# Nanobody mutations against a Micrococcaceae cupin domain-containing protein

Target sequence: MTTQQLTAPFPGAVALTRLGVYDWEAADGVCGGSPHMHTASTEAYLVLSGRGRVETIRSSGFDSYDLAPDDLLWFSPGTIHRLVNEDNLEILAIMQNGGLPEAGDAVMTFCPDILASPERYARAASLAAAPPPGSPEDAARTRRDAAMAGYQVLKDAALAGQSDLVEQFQRDAVRLVQARLPEWQALWEETIAPEAARTGSWLKELAEGRFPHFAEAAVARSRANGPKQIFGMCGRLQKWDTGELA

Starting nanobody (both chains are numbered sequentially): QVQLQESGGGLVQAGGSLTLSCAVSGLRFSLADFGWFRQAPGKEREFVAAILSFGDVTYYTDSVKGRFTISRDNAKNTVFLQMNSLKPEDTAVYYCAALRSGGWGAITEAEFYKYWGQGTQVTVSS

A model of the two together, with the target as the first chain:
């Protein structure tokens, strides 16, 4: 039994991130983030302010969805997606399986030779400082542009009605992460899966007129992380400490 | 609780070698990225080396390339910094740091590391 803390766990093992989408132009003249795909996690966007869109590529083709304040959009694993910033787009990203995307369940659309090698992928995905006078921001922009280079090939193929390259990217992404699946499984079993199991246990107790979990009723609160900008795949991030998995 | 405990520091003559160790507990070691930072008196903490969980990719600041080697032993939950050809300017308190992620953060910047050890002193005499 993993030692637990403490206060009320955050609902549904969900992770929240406030995201200011990048306003850096890519080679296609469009501002936005690094295109990528999750293999096991659903993601949702709640638009807080500004304007933009999300481009998606699936085996069924390319789609684009406009984003305006109060829009709520979500997509399941296997959806390649790119956030586009048209006017100061800010979103609340809501992520299934908090901890798992951070452990690597987010595969950027780099070119195939990078995807074929865990070492090359890790170097391309890292924000290790560019040679002087590089900065974390410069590294994040460089990474975004590298992901866009691969993405453009996938988008062009999808717009031409061809699914082969998208499906190959999906296979390559799975192959890339396979070595980490035992650790992802363990993380999920120890931290995420118990959330649903707890509710099941409570429902059984309640059916018998018992409520021992009420004695452990608790309130938790958190504030978003401090003033330093964090450069994520798609924008500048602000996160809450919600009892994240160690 | 996540804990990082450095050891192996000490006094050594220029040209000598030391191995620093960082024992890690309370954290899924194989999914974490690790870094070594150092801080000389009166200076800001600076990046020395990092090792990513994905691909075992390593990074080094220019002044230590070829002399220092970072490595990890997942079975022992321990990160190492092998320091060879030590120079007086390597004198500093050395800190082990960890970030539980897929290696996608700014691993050379101290503010992106969540967990820190208390440091171990390395002194290189001329």
């Amino acid at each position: 039994m993993t030692t637990q803390q403490l206060t009320a766990p955050f609902p549904g093992a969900v992770a929240l991130t406030r995201l200011g989408v990048y306003d850096w132009e890519a080679a296609d003249g469009v501002c936005g983030g690094s295109p990528h795909m999750h293999t096991a996690s659903t993601e949702a966007y709640l638009v807080l302010s500004g304007r933009g869109r999300v481009e998606t590529i699936r085996s069924s083709g390319f789609d684009s969805y406009d984003l305006a304040p109060d829009d709520l959009l979500w997509f399941s694993p296997g959806t390649i997606h790119r956030l586009v910033n048209e006017d100061n787009l800010e979103i609340l990203a809501i992520m299934q399986n908090g901890g798992l995307p951070e452990a690597g369940d987010a595969v950027m659309t780099f070119c195939p030779d990078i995807l074929a090698s865990p070492e090359r992928y890790a170097r391309a995905a890292s924000l290790a400082a560019a040679p002087p006078p590089g900065s974390p921001e410069d590294a994040a922009r460089t990474r975004r542009d590298a992901a866009m280079a691969g993405y453009q090939v996938l988008k062009d193929a999808a717009l031409a009605g061809q699914s082969d390259l998208v499906e190959q990217f999906q296979r390559d992404a799975v192959r890339l992460v396979q070595a980490r699946l035992p650790e992802w499984q363990a993380l999920w079993e120890e931290t995420i899966a118990p959330e649903a199991a707890r509710t099941g246990s409570w429902l059984k107790e309640l059916a018998e007129g018992r409520f021992p979990h009420f004695a452990e009723a608790a309130v938790a609160r958190s504030r978003a992380n401090g003033p330093k900008q964090i450069f994520g795949m798609c924008g500048r991030l602000q996160k809450w400490d919600t009892g994240e998995l160690a | 609780q996540v804990q990082l405990q450095e050891s192996g520091g000490g006094l050594v003559q220029a040209g000598g070698s030391l191995t620093l160790s960082c024992a890690v507990s309370g954290l899924r070691f194989s999914l974490a990225d690790f870094g070594w930072f150092r801080q000389a008196p009166g200076k800001e903490r600076e990046f020395v080396a990092a090792i990513l969980s994905f691909g075992d990719v390593t990074y080094y600041t220019d002044s230590v390339k070829g002399r220092f080697t970072i490595s990890r032993d997942n079975a022992k939950n321990t990160v190492f910094l092998q320091m060879n050809s030590l120079k007086p300017e390597d004198t500093a308190v050395y800190y082990c740091a960890a970030l539980r992620s897929g290696g996608w953060g700014a691993i050379t910047e101290a503010e992106f590391y969540k967990y820190w050890g208390q440091g171990t002193q390395v002194t290189v005499s001329s």

All structures and binding effects described here are computed predictions, not experimental measurements.

## S30F

S30F, in CDR1, is disfavored by the calculation. Serine hydrogen-bonds to target E183, whereas phenylalanine can only rest against it. Other binder contacts also disappear, including the hydrogen bond from S53 to target R180, which suggests that the bulky ring unsettles its surroundings.

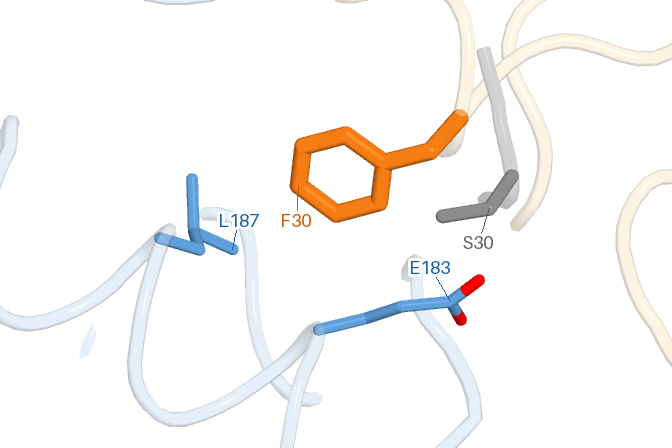
S30F beside target E183 and L187, with the old side chain gray, the new one orange and target residues blue. Throughout, dashed lines are the polar contacts of just the one model drawn; the text counts only contacts that most of the models share.

## L27P/L52G

The candidate L27P/L52G is predicted to bind more weakly than the baseline. In CDR1, proline gives up a marginal contact with target A246, and in CDR2, glycine removes the side chain that meets target A122. Both mutations also alter backbone flexibility, and either could be responsible.

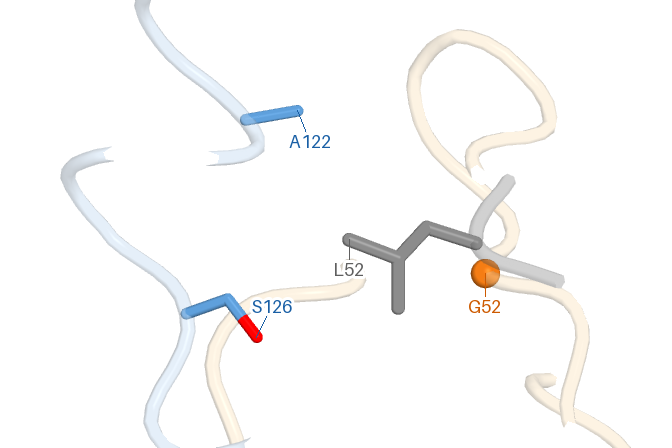
L52G with target A122 and S126.

## F54W

F54W leaves computed binding about unchanged. The larger CDR2 ring keeps target L176 and R180, leaves P118, and reaches G104, Y121, A122 and V177. Meanwhile, binder G105 and T108 lose hydrogen bonds to the target backbone, possibly offsetting the broader packing.

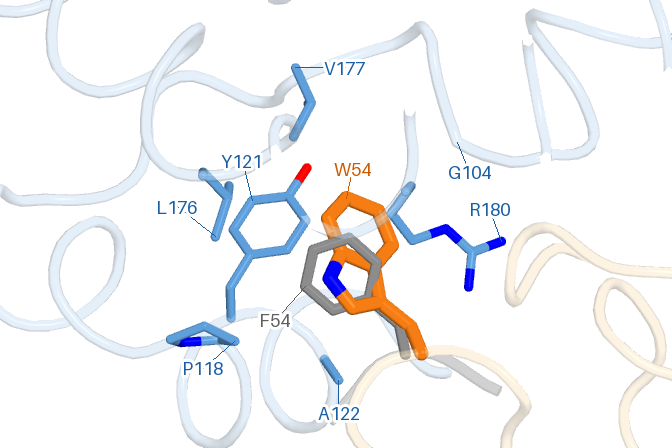
F54W among target P118, Y121, A122, L176, V177 and R180.

## Y59D/F112T

Computed binding goes down with Y59D/F112T. Aspartate in CDR2 retains target A128 but loses the tyrosine's contact with S126, while threonine in CDR3 lets go of target Q229 and I230. Reduced aromatic packing may explain the decline, though the two mutations cannot be separated here.

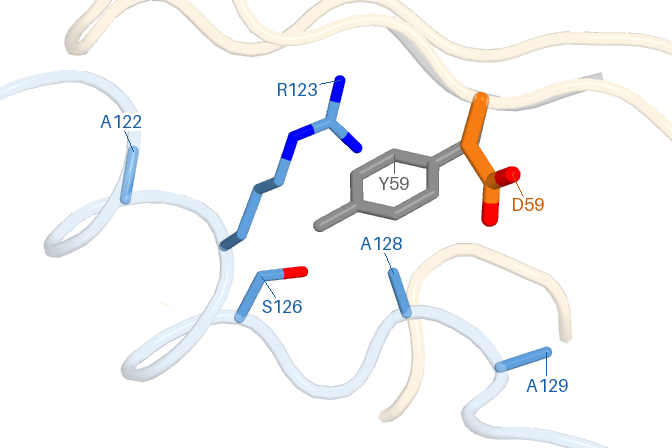
Y59D near target S126 and A128.

## L52D/F112W

L52D/F112W ranks worse than the baseline. Aspartate only grazes target A122, placing a charge where leucine offered a nonpolar surface. Tryptophan, despite its size, does not keep the phenylalanine's hold on target Q229 and I230. The hydrogen bond between binder S53 and target R180 is also lost.

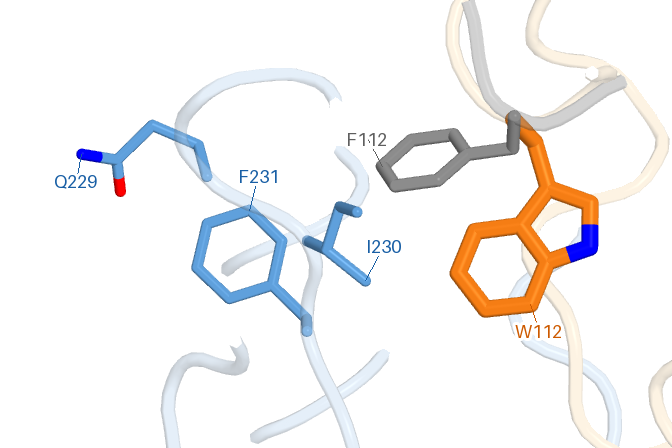
F112W with target Q229, I230 and F231.

## L31F/V57I

By the score, L31F/V57I is far inferior. Phenylalanine in CDR1 keeps target A103 and E183 and adds W184 and L187, while isoleucine in CDR2 keeps target E119 and A122 but loses R123. Binder S30, L52 and F54 all shed contacts, so the added bulk may displace its neighbors.

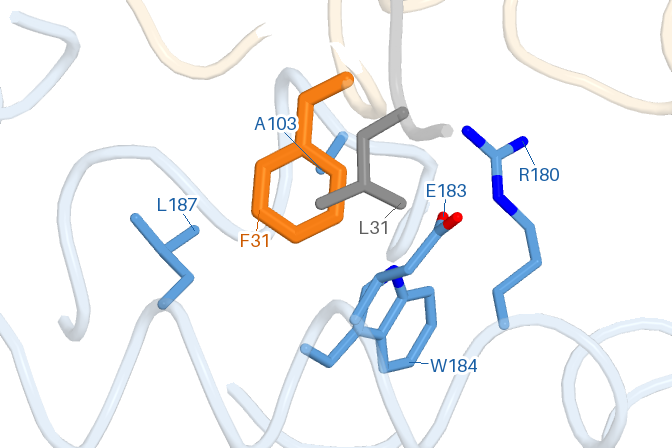
L31F among target A103, E183, W184 and L187.

## F54P

F54P is strongly disfavored by the calculation. Phenylalanine lies against target P118, L176 and R180, but the proline candidate cannot be placed reliably on the target, so its contacts are unknown. Since tryptophan is tolerated here, losing the aromatic surface or constraining the CDR2 backbone are plausible causes.

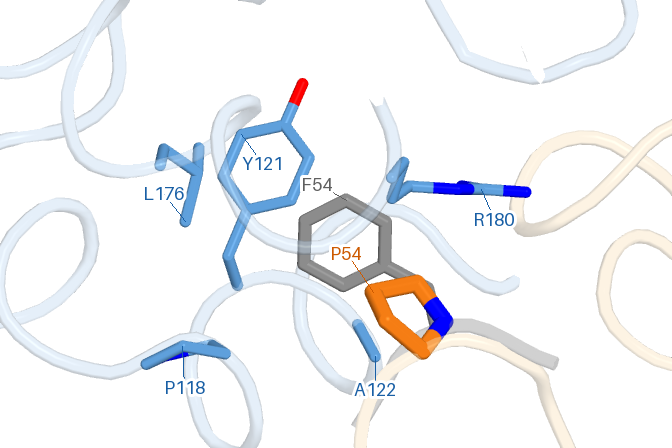
F54P with target P118, L176 and R180.

## L31A/S101V

With L31A/S101V, computed binding falls. Alanine keeps target E183 but no longer reaches A103. In CDR3, valine replaces a serine that skims target E102 and settles against target A103 and L187. Binder R28 loses L187 and its salt bridge to target E190, and binder S30 loses its hydrogen bond, so the new packing may come at CDR1's expense.

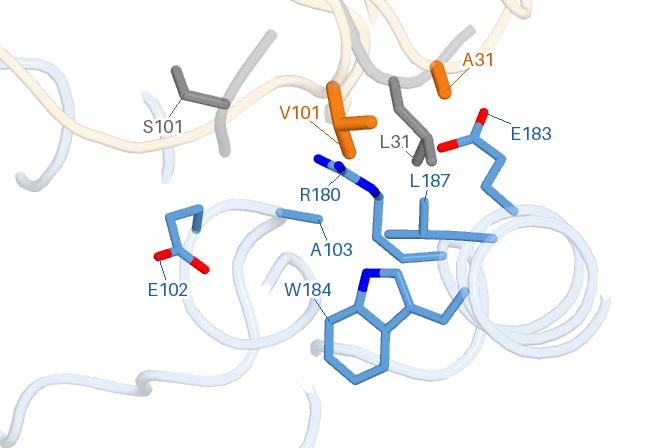
L31A/S101V near target E102, A103, E183 and L187.

## F112I

F112I ranks about level with the baseline. Isoleucine forms no lasting contact in place of the ring's packing against target Q229 and I230. That packing therefore appears dispensable, which casts more suspicion on Y59D and L52D in the earlier pairs without isolating either.

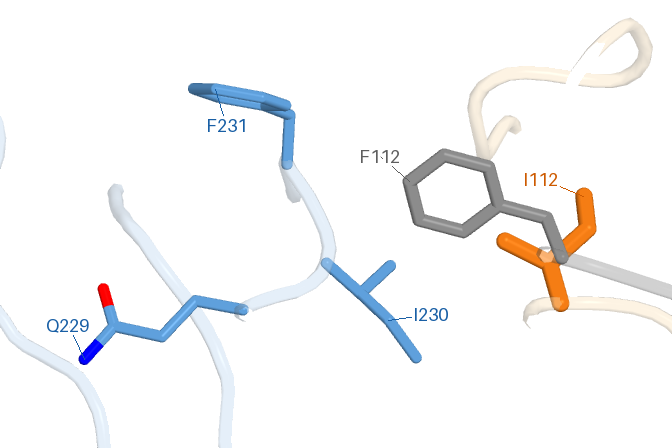
F112I with target Q229, I230 and F231.

## I107L/E109Q

The calculation shows no clear preference for or against I107L/E109Q, both in CDR3. Leucine loosens the contact with target A128, while glutamine meets target P136 as glutamate does. Binder R100 gains a salt bridge to target E244, perhaps balancing hydrogen bonds lost by binder G105 and T108. The starting design remains the baseline.

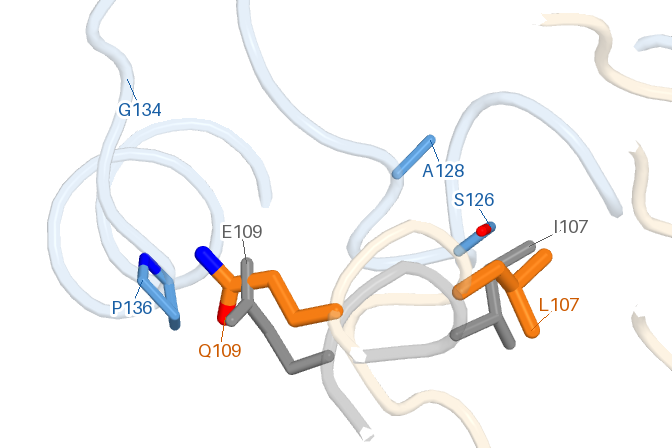
I107L/E109Q near target S126, A128 and P136.

## G102I

G102I is predicted to bind more tightly and becomes the baseline. This CDR3 position keeps its backbone hydrogen bond to target E102, and the new side chain lies against target A103. Isoleucine probably helps by covering nonpolar surface that glycine cannot, although binder G105 loses its backbone bond to target L127.

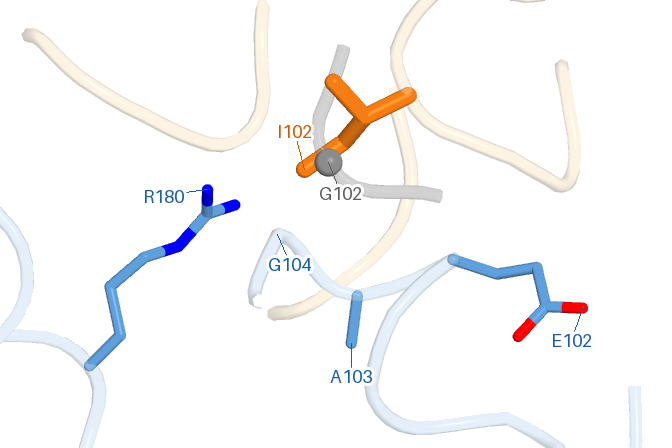
G102I beside target E102, A103 and G104.

## S30G/A106V

Computed binding goes up with S30G/A106V, and both mutations are carried forward. In CDR3, valine extends alanine's contact with target P136 to L127, A128 and A129, a nonpolar patch suited to a branched side chain. Glycine gives up the hydrogen bond to target E183, so loss of that bond alone may not explain the S30F result. Neither mutation is tested separately.

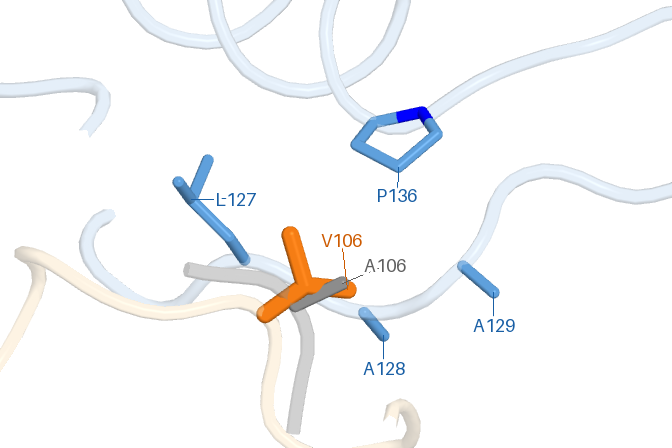
A106V among target L127, A128, A129 and P136.

## G103F/T108N

G103F/T108N, in CDR3, is superior by the score and becomes the baseline. Phenylalanine preserves glycine's backbone hydrogen bond to target R143 and adds packing against Y121, A125 and S126. Asparagine, like threonine, touches target A128 and bonds to the A129 backbone. Binder F54 also gains target Y121 and A122, and binder S53 adds a backbone bond to target R180. The new aromatic packing is a plausible contributor, but credit belongs to the pair.

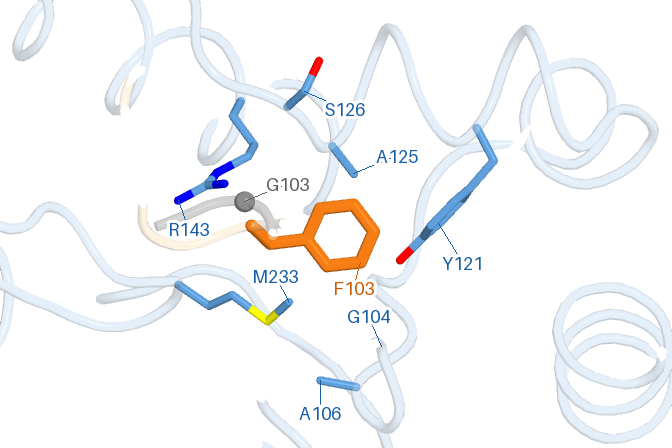
G103F with target Y121, A125, S126 and R143.

## W104N/K114D

W104N/K114D makes little difference to computed binding. In this baseline, binder W104 in CDR3 lies against target T17, E102, L237 and K239, while F103 occupies part of its original site. Asparagine only brushes the target around I230 to M233, L237 and K239. Binder position 114 has no persistent contact as either lysine or aspartate.

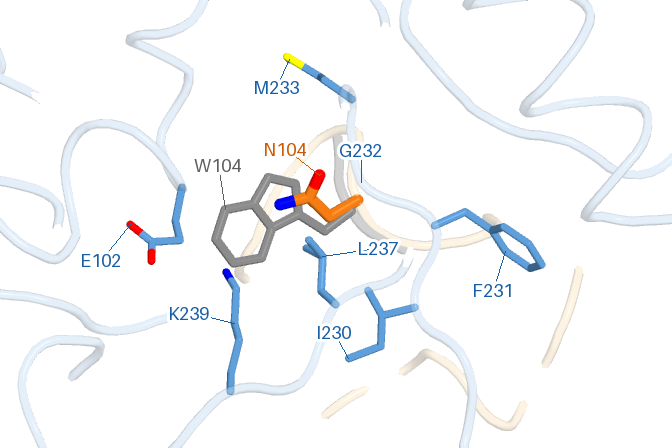
W104N in the W104N/K114D candidate, near target E102, M233, L237 and K239.

## W104N

On its own, W104N also ranks about the same as the baseline, implying that K114D has little effect. Asparagine again replaces the tryptophan's packing with glancing contacts, and binder R28 loses a salt bridge to target E183. The contacts do not explain why these losses cost so little.

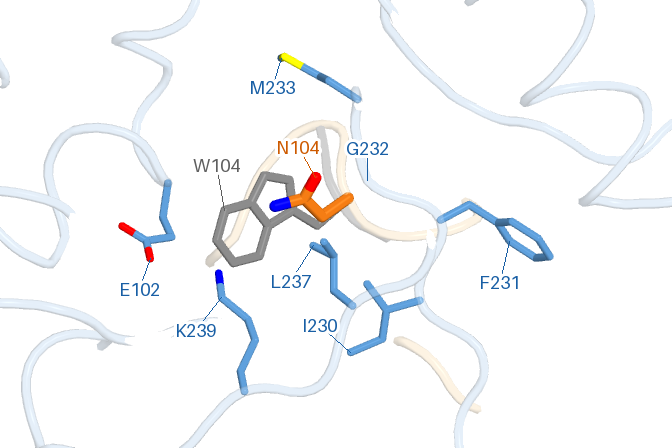
W104N alone, near target E102, M233, L237 and K239.

## L27I/F103W

L27I/F103W is neither favored nor disfavored by the calculation, and the baseline stands. Isoleucine meets target A246 just as leucine does. Tryptophan retains the phenylalanine's contacts and the backbone bond to target R143 while adding target A122, so the site seems to accept either ring.

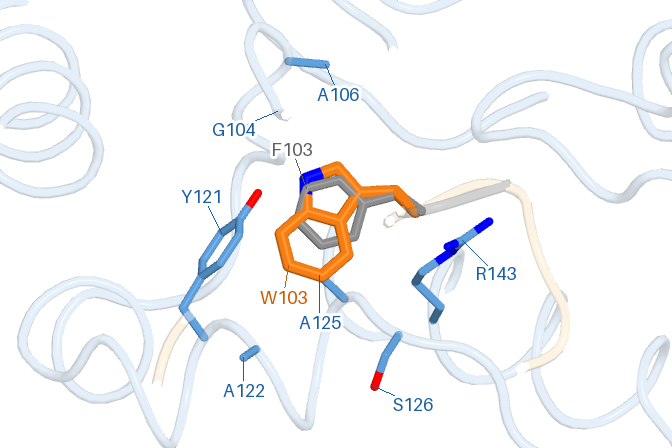
F103W with target Y121, A122, A125, S126 and R143.

## Final design

The best design overall carries S30G/G102I/G103F/A106V/T108N. It ranks far better than the starting nanobody, and its interface is predicted with confidence.

Final sequence: QVQLQESGGGLVQAGGSLTLSCAVSGLRFGLADFGWFRQAPGKEREFVAAILSFGDVTYYTDSVKGRFTISRDNAKNTVFLQMNSLKPEDTAVYYCAALRSIFWGVINEAEFYKYWGQGTQVTVSS

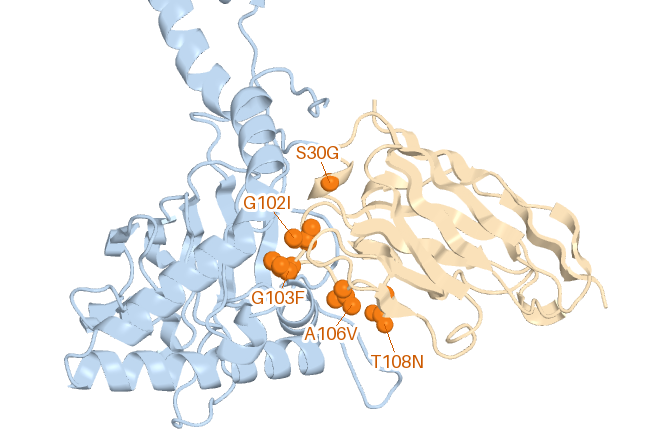
The final complex, with the target pale blue, the binder pale orange and side chains that differ from the start as orange spheres.

## What the predictions favor

The predictions favor nonpolar CDR3 side chains that add packing while the loop keeps its backbone bonds to target E102 and R143. Binder position 102 suits isoleucine against target A103, the only improvement isolated to one mutation. Within improved pairs, position 103 takes an aromatic ring against target Y121 and A125, and position 106 takes valine against L127, A128 and P136.

In CDR2, the calculation favors an aromatic residue at binder position 54, beside target L176 and R180. The best design also keeps binder S53 bonded to target R180, V57 and Y59 along the target's E119 to A128 stretch, and R28 paired with target E183 and E190. Binder positions 104 and 112 appear more permissive.

The clearest changes to avoid are proline at binder position 54 and phenylalanine at 30. Replacing binder L31, L52 or Y59 also warrants caution, although that evidence comes only from paired mutations.